Interviewer: The target is a PIN domain-containing protein from Bacillales: MYRKKGRKRLMLDSNLIKQLIKERSELHLNDPKGYDFWERLTELLSANTLETIEFFEACTEQEAYWLSEIFEDISARVNSRDFIECIKRVDRKYPELQLSKDIRVAEDFMDRT

The starting minibinder is: MTPEERELAERLIDEAVRQFREAKARGDEAEVQFLKRGVIKRNLAELFDDNDVFLEVLEELRRRLAEA

A model of the two together, with the target as the first chain:
Amino acid sequence: MYRKKGRKRLMLDSNLIKQLIKERSELHLNDPKGYDFWERLTELLSANTLETIEFFEACTEQEAYWLSEIFEDISARVNSRDFIECIKRVDRKYPELQLSKDIRVAEDFMDRT
Amino acid sequence: MTPEERELAERLIDEAVRQFREAKARGDEAEVQFLKRGVIKRNLAELFDDNDVFLEVLEELRRRLAEA
């Protein structure tokens, strides 16, 4: 409690992440150029698990939709049950997105390590 | 998995493998990587409602693409 205010250890660039998601959303769903955005977003969202969880806790429904494409890539890198539980909370928050299959794949990639 | 689901899965996997080989032959690296990861997973998710069936088909597809 005492240490939460003003404490900064690692900085996730949430504005860059939001901009990359927006740019991905402007491509057609099947545009192969989407791969470049997946790589960049995965790198940014795999650098610090706690900051990634904080991003997902605050993300919009539109952002969750597009980020579901890389749930498995993040999971493979962070290898964290906390991340899996985080994206399950996102699915409960936005149930119309029907993320259970993407979460199941992400869970499977974690268990392989 | 029902026989009907298995037949559907084989048709989808065969088509995905064909598209993947064609992308490789063109040297289209972005399309090759995109086919391996993205669009096929979404298509399978819409066609196979059961999560266990979905995962089985996805794993077979990815195995076949790794061999292609």

Designer: Every structure and effect described here comes from computational prediction, not measurement.

Interviewer: The first step is Q33I/K41Y/F48D/F54Y. Binder Q33 rests on target Y35, and K41 forms salt bridges with target E72 and D102. F54 lies against target K101, which F48 grazes. What happens?

Designer: Predicted binding is greatly reduced, and the binder cannot be placed reliably. Losing the salt bridges may contribute, but the substitutions cannot be separated here. The starting design remains the baseline.

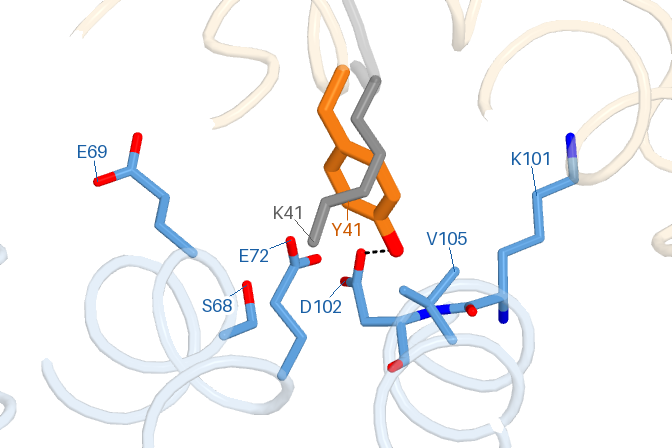
K41Y near target E72 and D102, with the old side chain gray, the new one orange and target residues blue. Throughout, dashed lines are the polar contacts of just the one model drawn; the description keeps to bonds found in a majority of the models.

Interviewer: What about F54A alone, removing the ring that meets target K101?

Designer: Predicted binding is essentially unchanged. Alanine makes no lasting contact and the binder sits differently, so the ring may matter more to placement than to modelled strength. The baseline keeps F54.

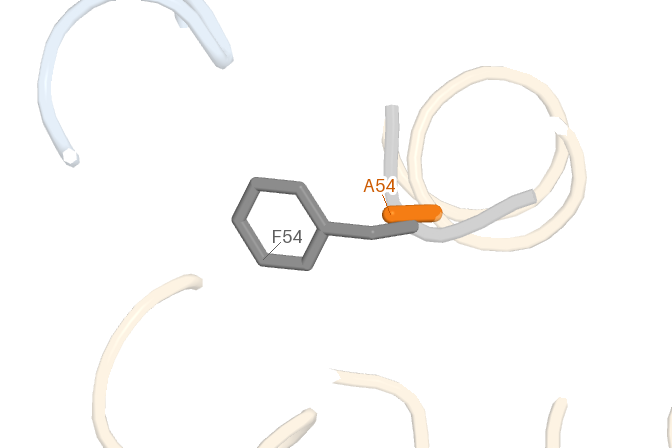
F54A, with the old binder laid onto the new pose and no target residue close enough to draw.

Interviewer: Next is Q33V/A45L/F48I/E59N. Binder Q33 touches target Y35, A45 and, faintly, F48 touch target K101, and E59 sits near the like-charged target D108.

Designer: This is expected to be a much weaker binder, and no dependable complex emerges. Any relief of charge repulsion is apparently outweighed, though the responsible substitution is unclear.

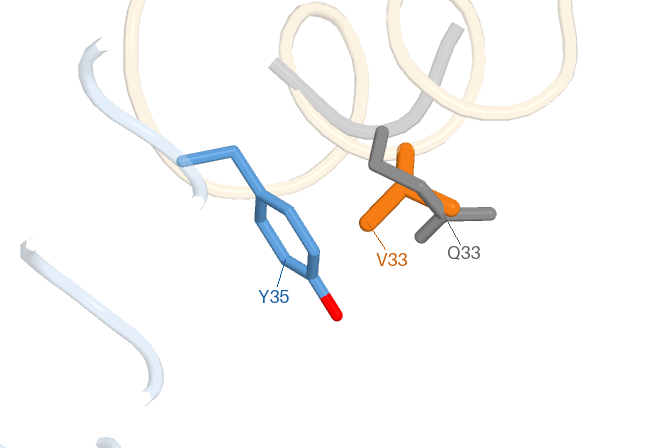
Q33V beside target Y35.

Interviewer: Binder N51 leans on target K101 and hydrogen-bonds to it. How does N51R fare?

Designer: Predicted affinity is lower, and the binding position becomes uncertain. Arginine brings positive charge toward target K101 and R104, so repulsion is a plausible cause.

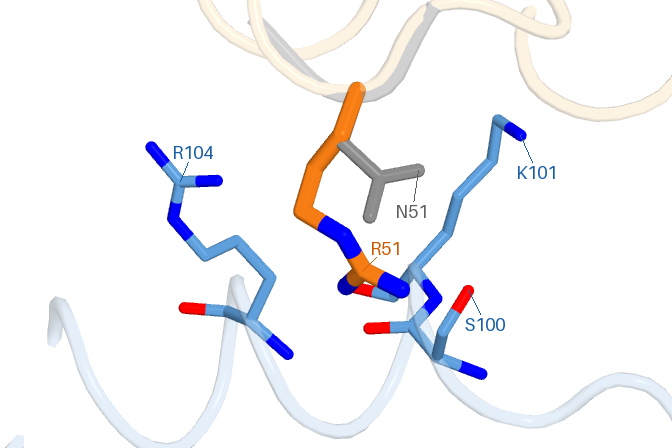
N51R laid onto the earlier design's pose, near target S100, K101 and R104.

Interviewer: R42V replaces an arginine that touches target L29 and pairs with target E69. What follows?

Designer: Predicted binding is about the same, so R42 stays. Valine only brushes target L29, while binder F48 gains a backbone hydrogen bond to target K101, perhaps offsetting the lost salt bridge.

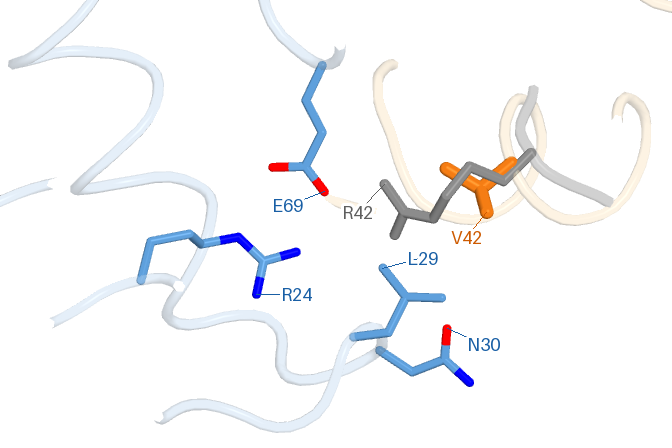
R42V with target R24, L29, N30 and E69.

Interviewer: And Q33A, shortening the side chain that lies on target Y35?

Designer: Predicted binding is reduced, with no trustworthy placement. This single change suggests that glutamine's reach toward the aromatic ring helps seat the binder.

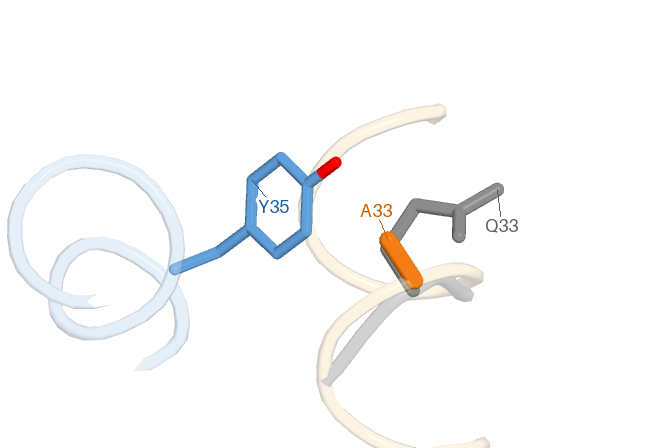
Q33A beside target Y35.

Interviewer: Binder V39, in the third helix, sits against target N30. What does V39G do?

Designer: Predicted binding is improved, and this becomes the baseline. Glycine makes only glancing contact with target N30 and W38. Less bulk or more backbone freedom may let its neighbours settle, though its own contacts do not explain the gain.

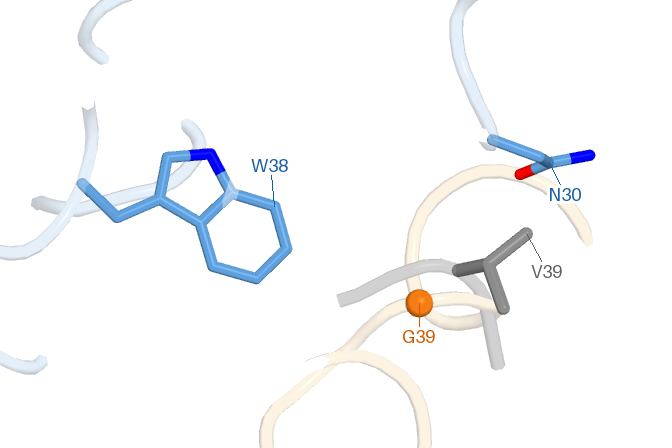
V39G near target N30 and W38.

Interviewer: In the adjoining loop, binder G38 skims target W38. How about G38P?

Designer: That is expected to be a weaker binder. Proline meets target W38 and E69, and binder A30 reaches target P32. However, binder F34 and R37 lose target Y35, and L55 loses target V105. A stiffer loop probably shifts the helices.

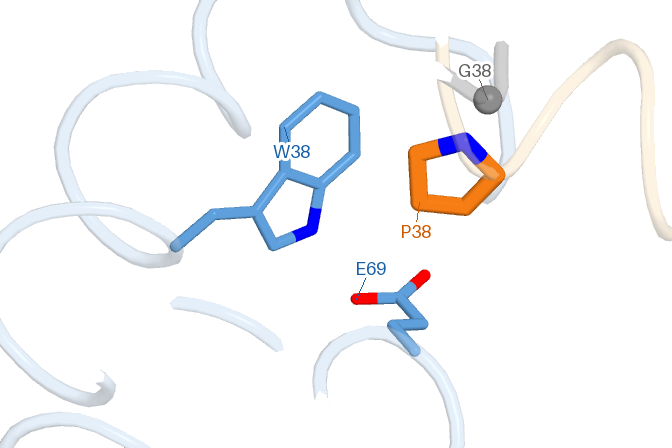
G38P near target W38 and E69.

Interviewer: Now K41Y comes alone, replacing the lysine paired with target E72 and D102.

Designer: Predicted affinity is lower. Tyrosine touches and hydrogen-bonds to target D102. Binder R42 pairs with that aspartate while leaving target Y65, and binder R37 loses target Y35. This acidic patch seems to prefer a positive charge at position 41.

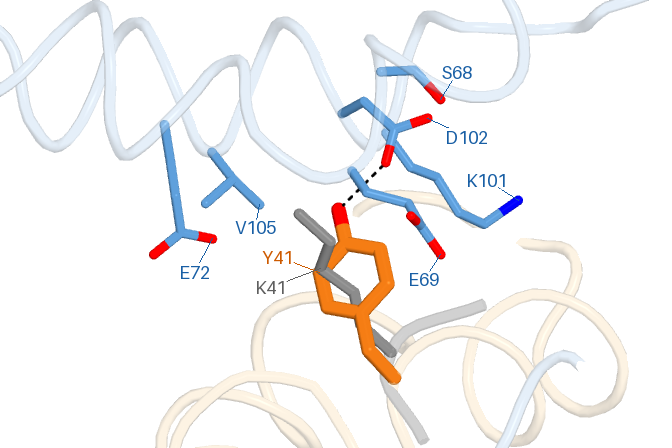
K41Y among target S68, E69, E72 and D102.

Interviewer: In this baseline, binder N51 hydrogen-bonds to target S100 and K101. What comes of N51E?

Designer: Predicted affinity is higher, so N51E joins V39G in the baseline. Glutamate keeps the bond to target S100, lies along target K101 and R104, and forms a salt bridge with the latter. Binder N43 and A45 add hydrogen bonds to target N30 and K101, respectively. Charge complementarity would explain both this and the arginine result.

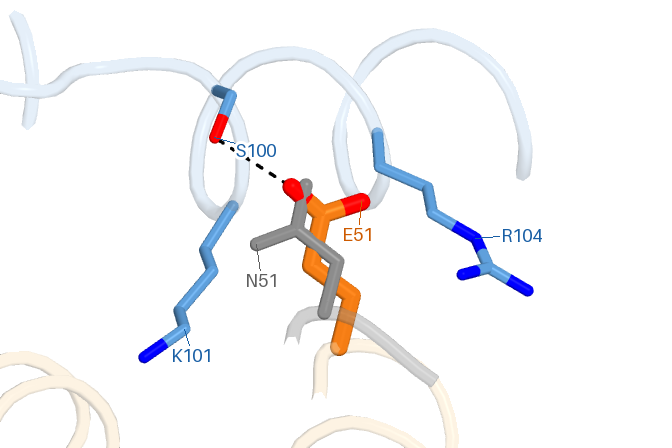
N51E with target S100, K101 and R104.

Interviewer: Binder R42 now rests on target L29 and Y65, hydrogen-bonding to target Y65 and S68. What about R42Y?

Designer: Predicted binding is reduced. Tyrosine retains only target L29, and binder N43 loses its bond to target N30. The rigid ring probably cannot reproduce arginine's hydrogen bonds, which were absent from the baseline where valine was tolerated.

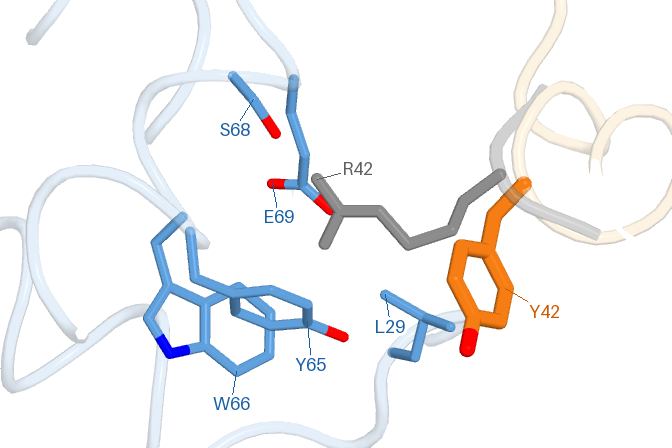
R42Y near target L29, Y65 and S68.

Interviewer: A30Y enlarges a second-helix residue that hardly reaches target P32. Does it matter?

Designer: Predicted affinity stays about level, and the substitution is not kept. Tyrosine contacts target P32 and D36, but that extra surface evidently adds little.

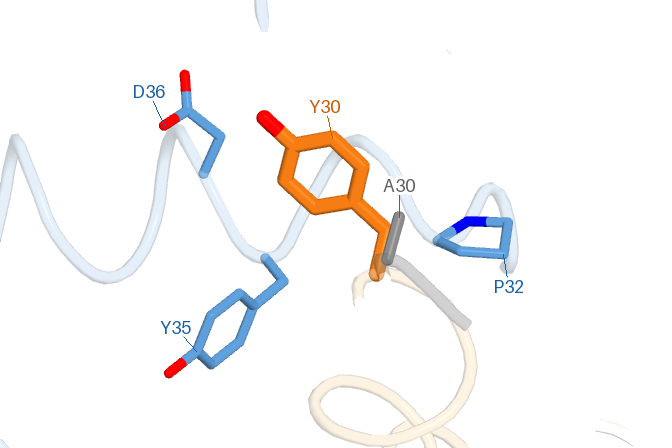
A30Y with target P32, Y35 and D36.

Interviewer: Binder R37 lies against target Y35 and W38, bonds to the backbone of target E69 and pairs with target D73. What does R37G do?

Designer: Predicted binding is roughly unchanged, although glycine merely grazes target W38. The contacts do not account for this tolerance. The baseline retains R37.

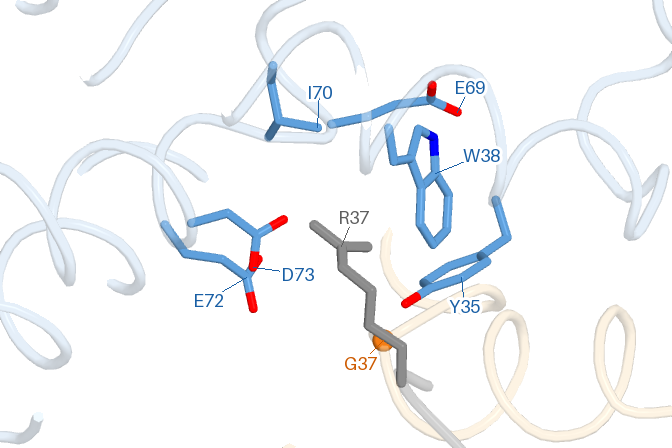
R37G among target Y35, W38, E69 and D73.

Interviewer: Then comes R11E/F34Y/R37K/L55R. Binder R11 has no stable contact, F34 nestles among target N30, D31, P32, Y35 and W38, R37 is as before, and L55 touches target R104.

Designer: Predicted affinity is far lower. Binder E11 stays uninvolved, Y34 bonds to the backbone of target N30, and K37 keeps the bridge to target D73. Binder R55 pairs with target D108 but sits against the positive target R104. That repulsion is a suspect, though nothing isolates it.

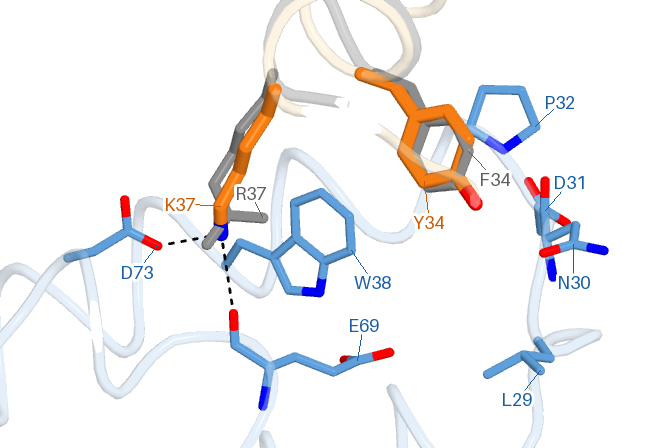
F34Y and R37K near target N30, P32, W38 and D73.

Interviewer: E51D shortens the glutamate that contacts target S100, K101 and R104. What is the effect?

Designer: Predicted binding is much the same, and E51 stays. Aspartate still bonds to target S100, and its salt bridge moves to target K101, which loses its backbone hydrogen bonds with binder A45 and F48. Negative charge appears more important than length.

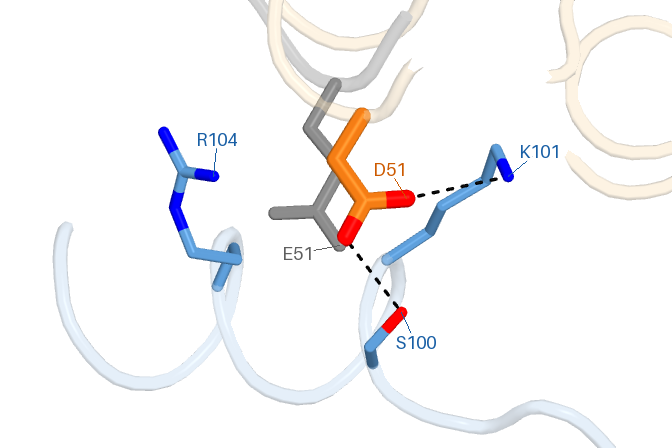
E51D with target S100, K101 and R104.

Interviewer: What about R37I, at the arginine spanning target Y35, W38, E69 and D73?

Designer: It is expected to be a weaker binder. Isoleucine keeps the aromatic contacts but loses the polar ones, while binder K41 gains contacts with target S68 and E72. Since glycine is tolerated, the likelier problem is a branched, nonpolar group beside the target's acids.

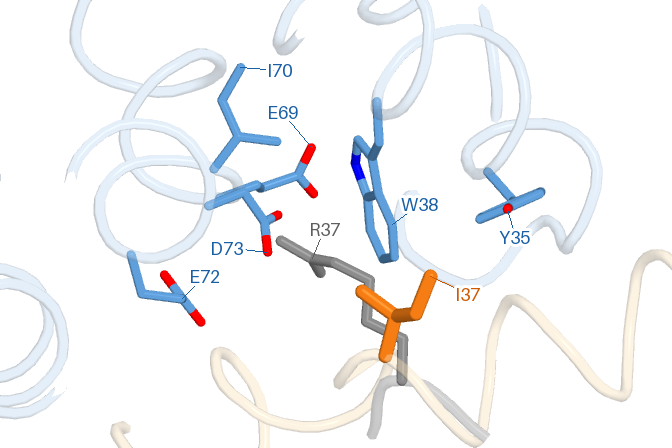
R37I among target Y35, W38, E72 and D73.

Interviewer: Consider A30K/F34Y/R42W/R62M. Binder A30 grazes target P32, F34 sits between target N30 and W38, R42 holds target L29, Y65 and S68, and R62 pairs with target E72.

Designer: Predicted binding is sharply reduced. Binder K30 pairs with target D36, Y34 bonds to target N30, and M62 meets target F109. Binder W42 covers target L29, Y65 and E69 without hydrogen bonds, while binder E31 and N43 lose contacts. This resembles R42Y, but blame cannot be assigned to tryptophan alone.

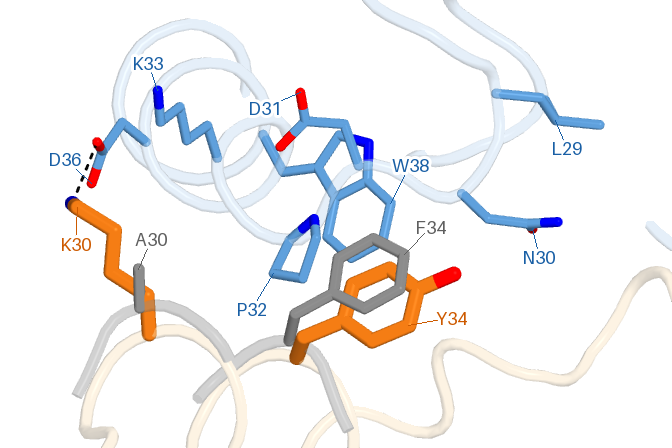
F34Y and A30K near target N30, K33, D36 and W38.

Interviewer: And A30L/E31D/F34Y/L58F? Binder E31 touches target P32, which A30 skims, F34 occupies the same site beside target W38, and L58 rests on target V105.

Designer: Predicted binding is greatly improved, making this the baseline. Binder L30 spreads over target P32, K33 and Y35, and Y34 bonds to target N30. Binder D31 and F58 keep their predecessors' partners. Target E72 loses binder R62 but gains a salt bridge with R37 and closer contact with K41. Better nonpolar fit may help, though no substitution earns individual credit, and F34Y also appears in two much poorer variants.

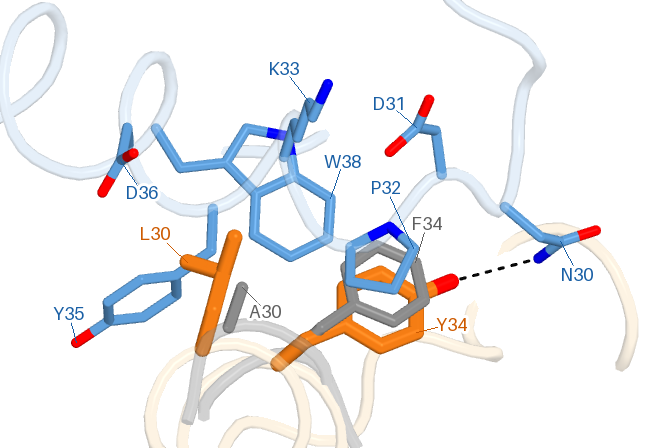
F34Y and A30L near target N30, P32, K33 and Y35.

Interviewer: F58Y adds a hydroxyl to the ring lying on target V105. How does that compare?

Designer: Predicted affinity is lower, so F58 stays. Tyrosine keeps target V105 and hydrogen-bonds to target E72, which regains binder R62 but loses its close fit against K41. The hydroxyl may disturb a more favorable arrangement around that glutamate.

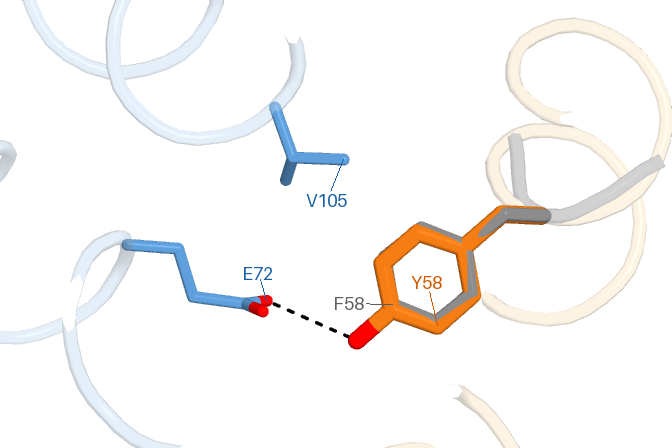
F58Y with target E72 and V105.

Interviewer: Which design comes out best overall?

Designer: The one carrying A30L/E31D/F34Y/V39G/N51E/L58F. Its interface is confidently modelled, and it is expected to be a much stronger binder than the start: MTPEERELAERLIDEAVRQFREAKARGDELDVQYLKRGGIKRNLAELFDDEDVFLEVFEELRRRLAEA

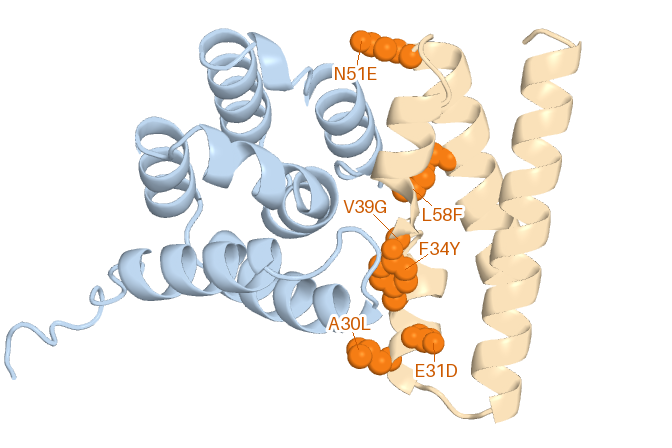
The whole final complex, with the target pale blue, the binder pale orange and side chains that differ from the start as orange spheres.

Interviewer: What does this target want from a binder?

Designer: The predictions favor matched charges: lysine at binder position 41 for target E72 and D102, and either acid at 51 for target K101 and R104. They favor glutamine at 33 against target Y35, arginine over an aromatic ring at 42, and glycines at 38 and 39. Binder L30, D31, Y34 and F58 are supported as a group, covering the surfaces around target P32, W38 and V105.

They disfavor proline at binder position 38, isoleucine at 37, a hydroxyl on the ring at 58, and positive charge at 51 and possibly 55. Contacts alone are an unreliable guide, since binder R37 and F54 can each lose theirs with little change in predicted binding.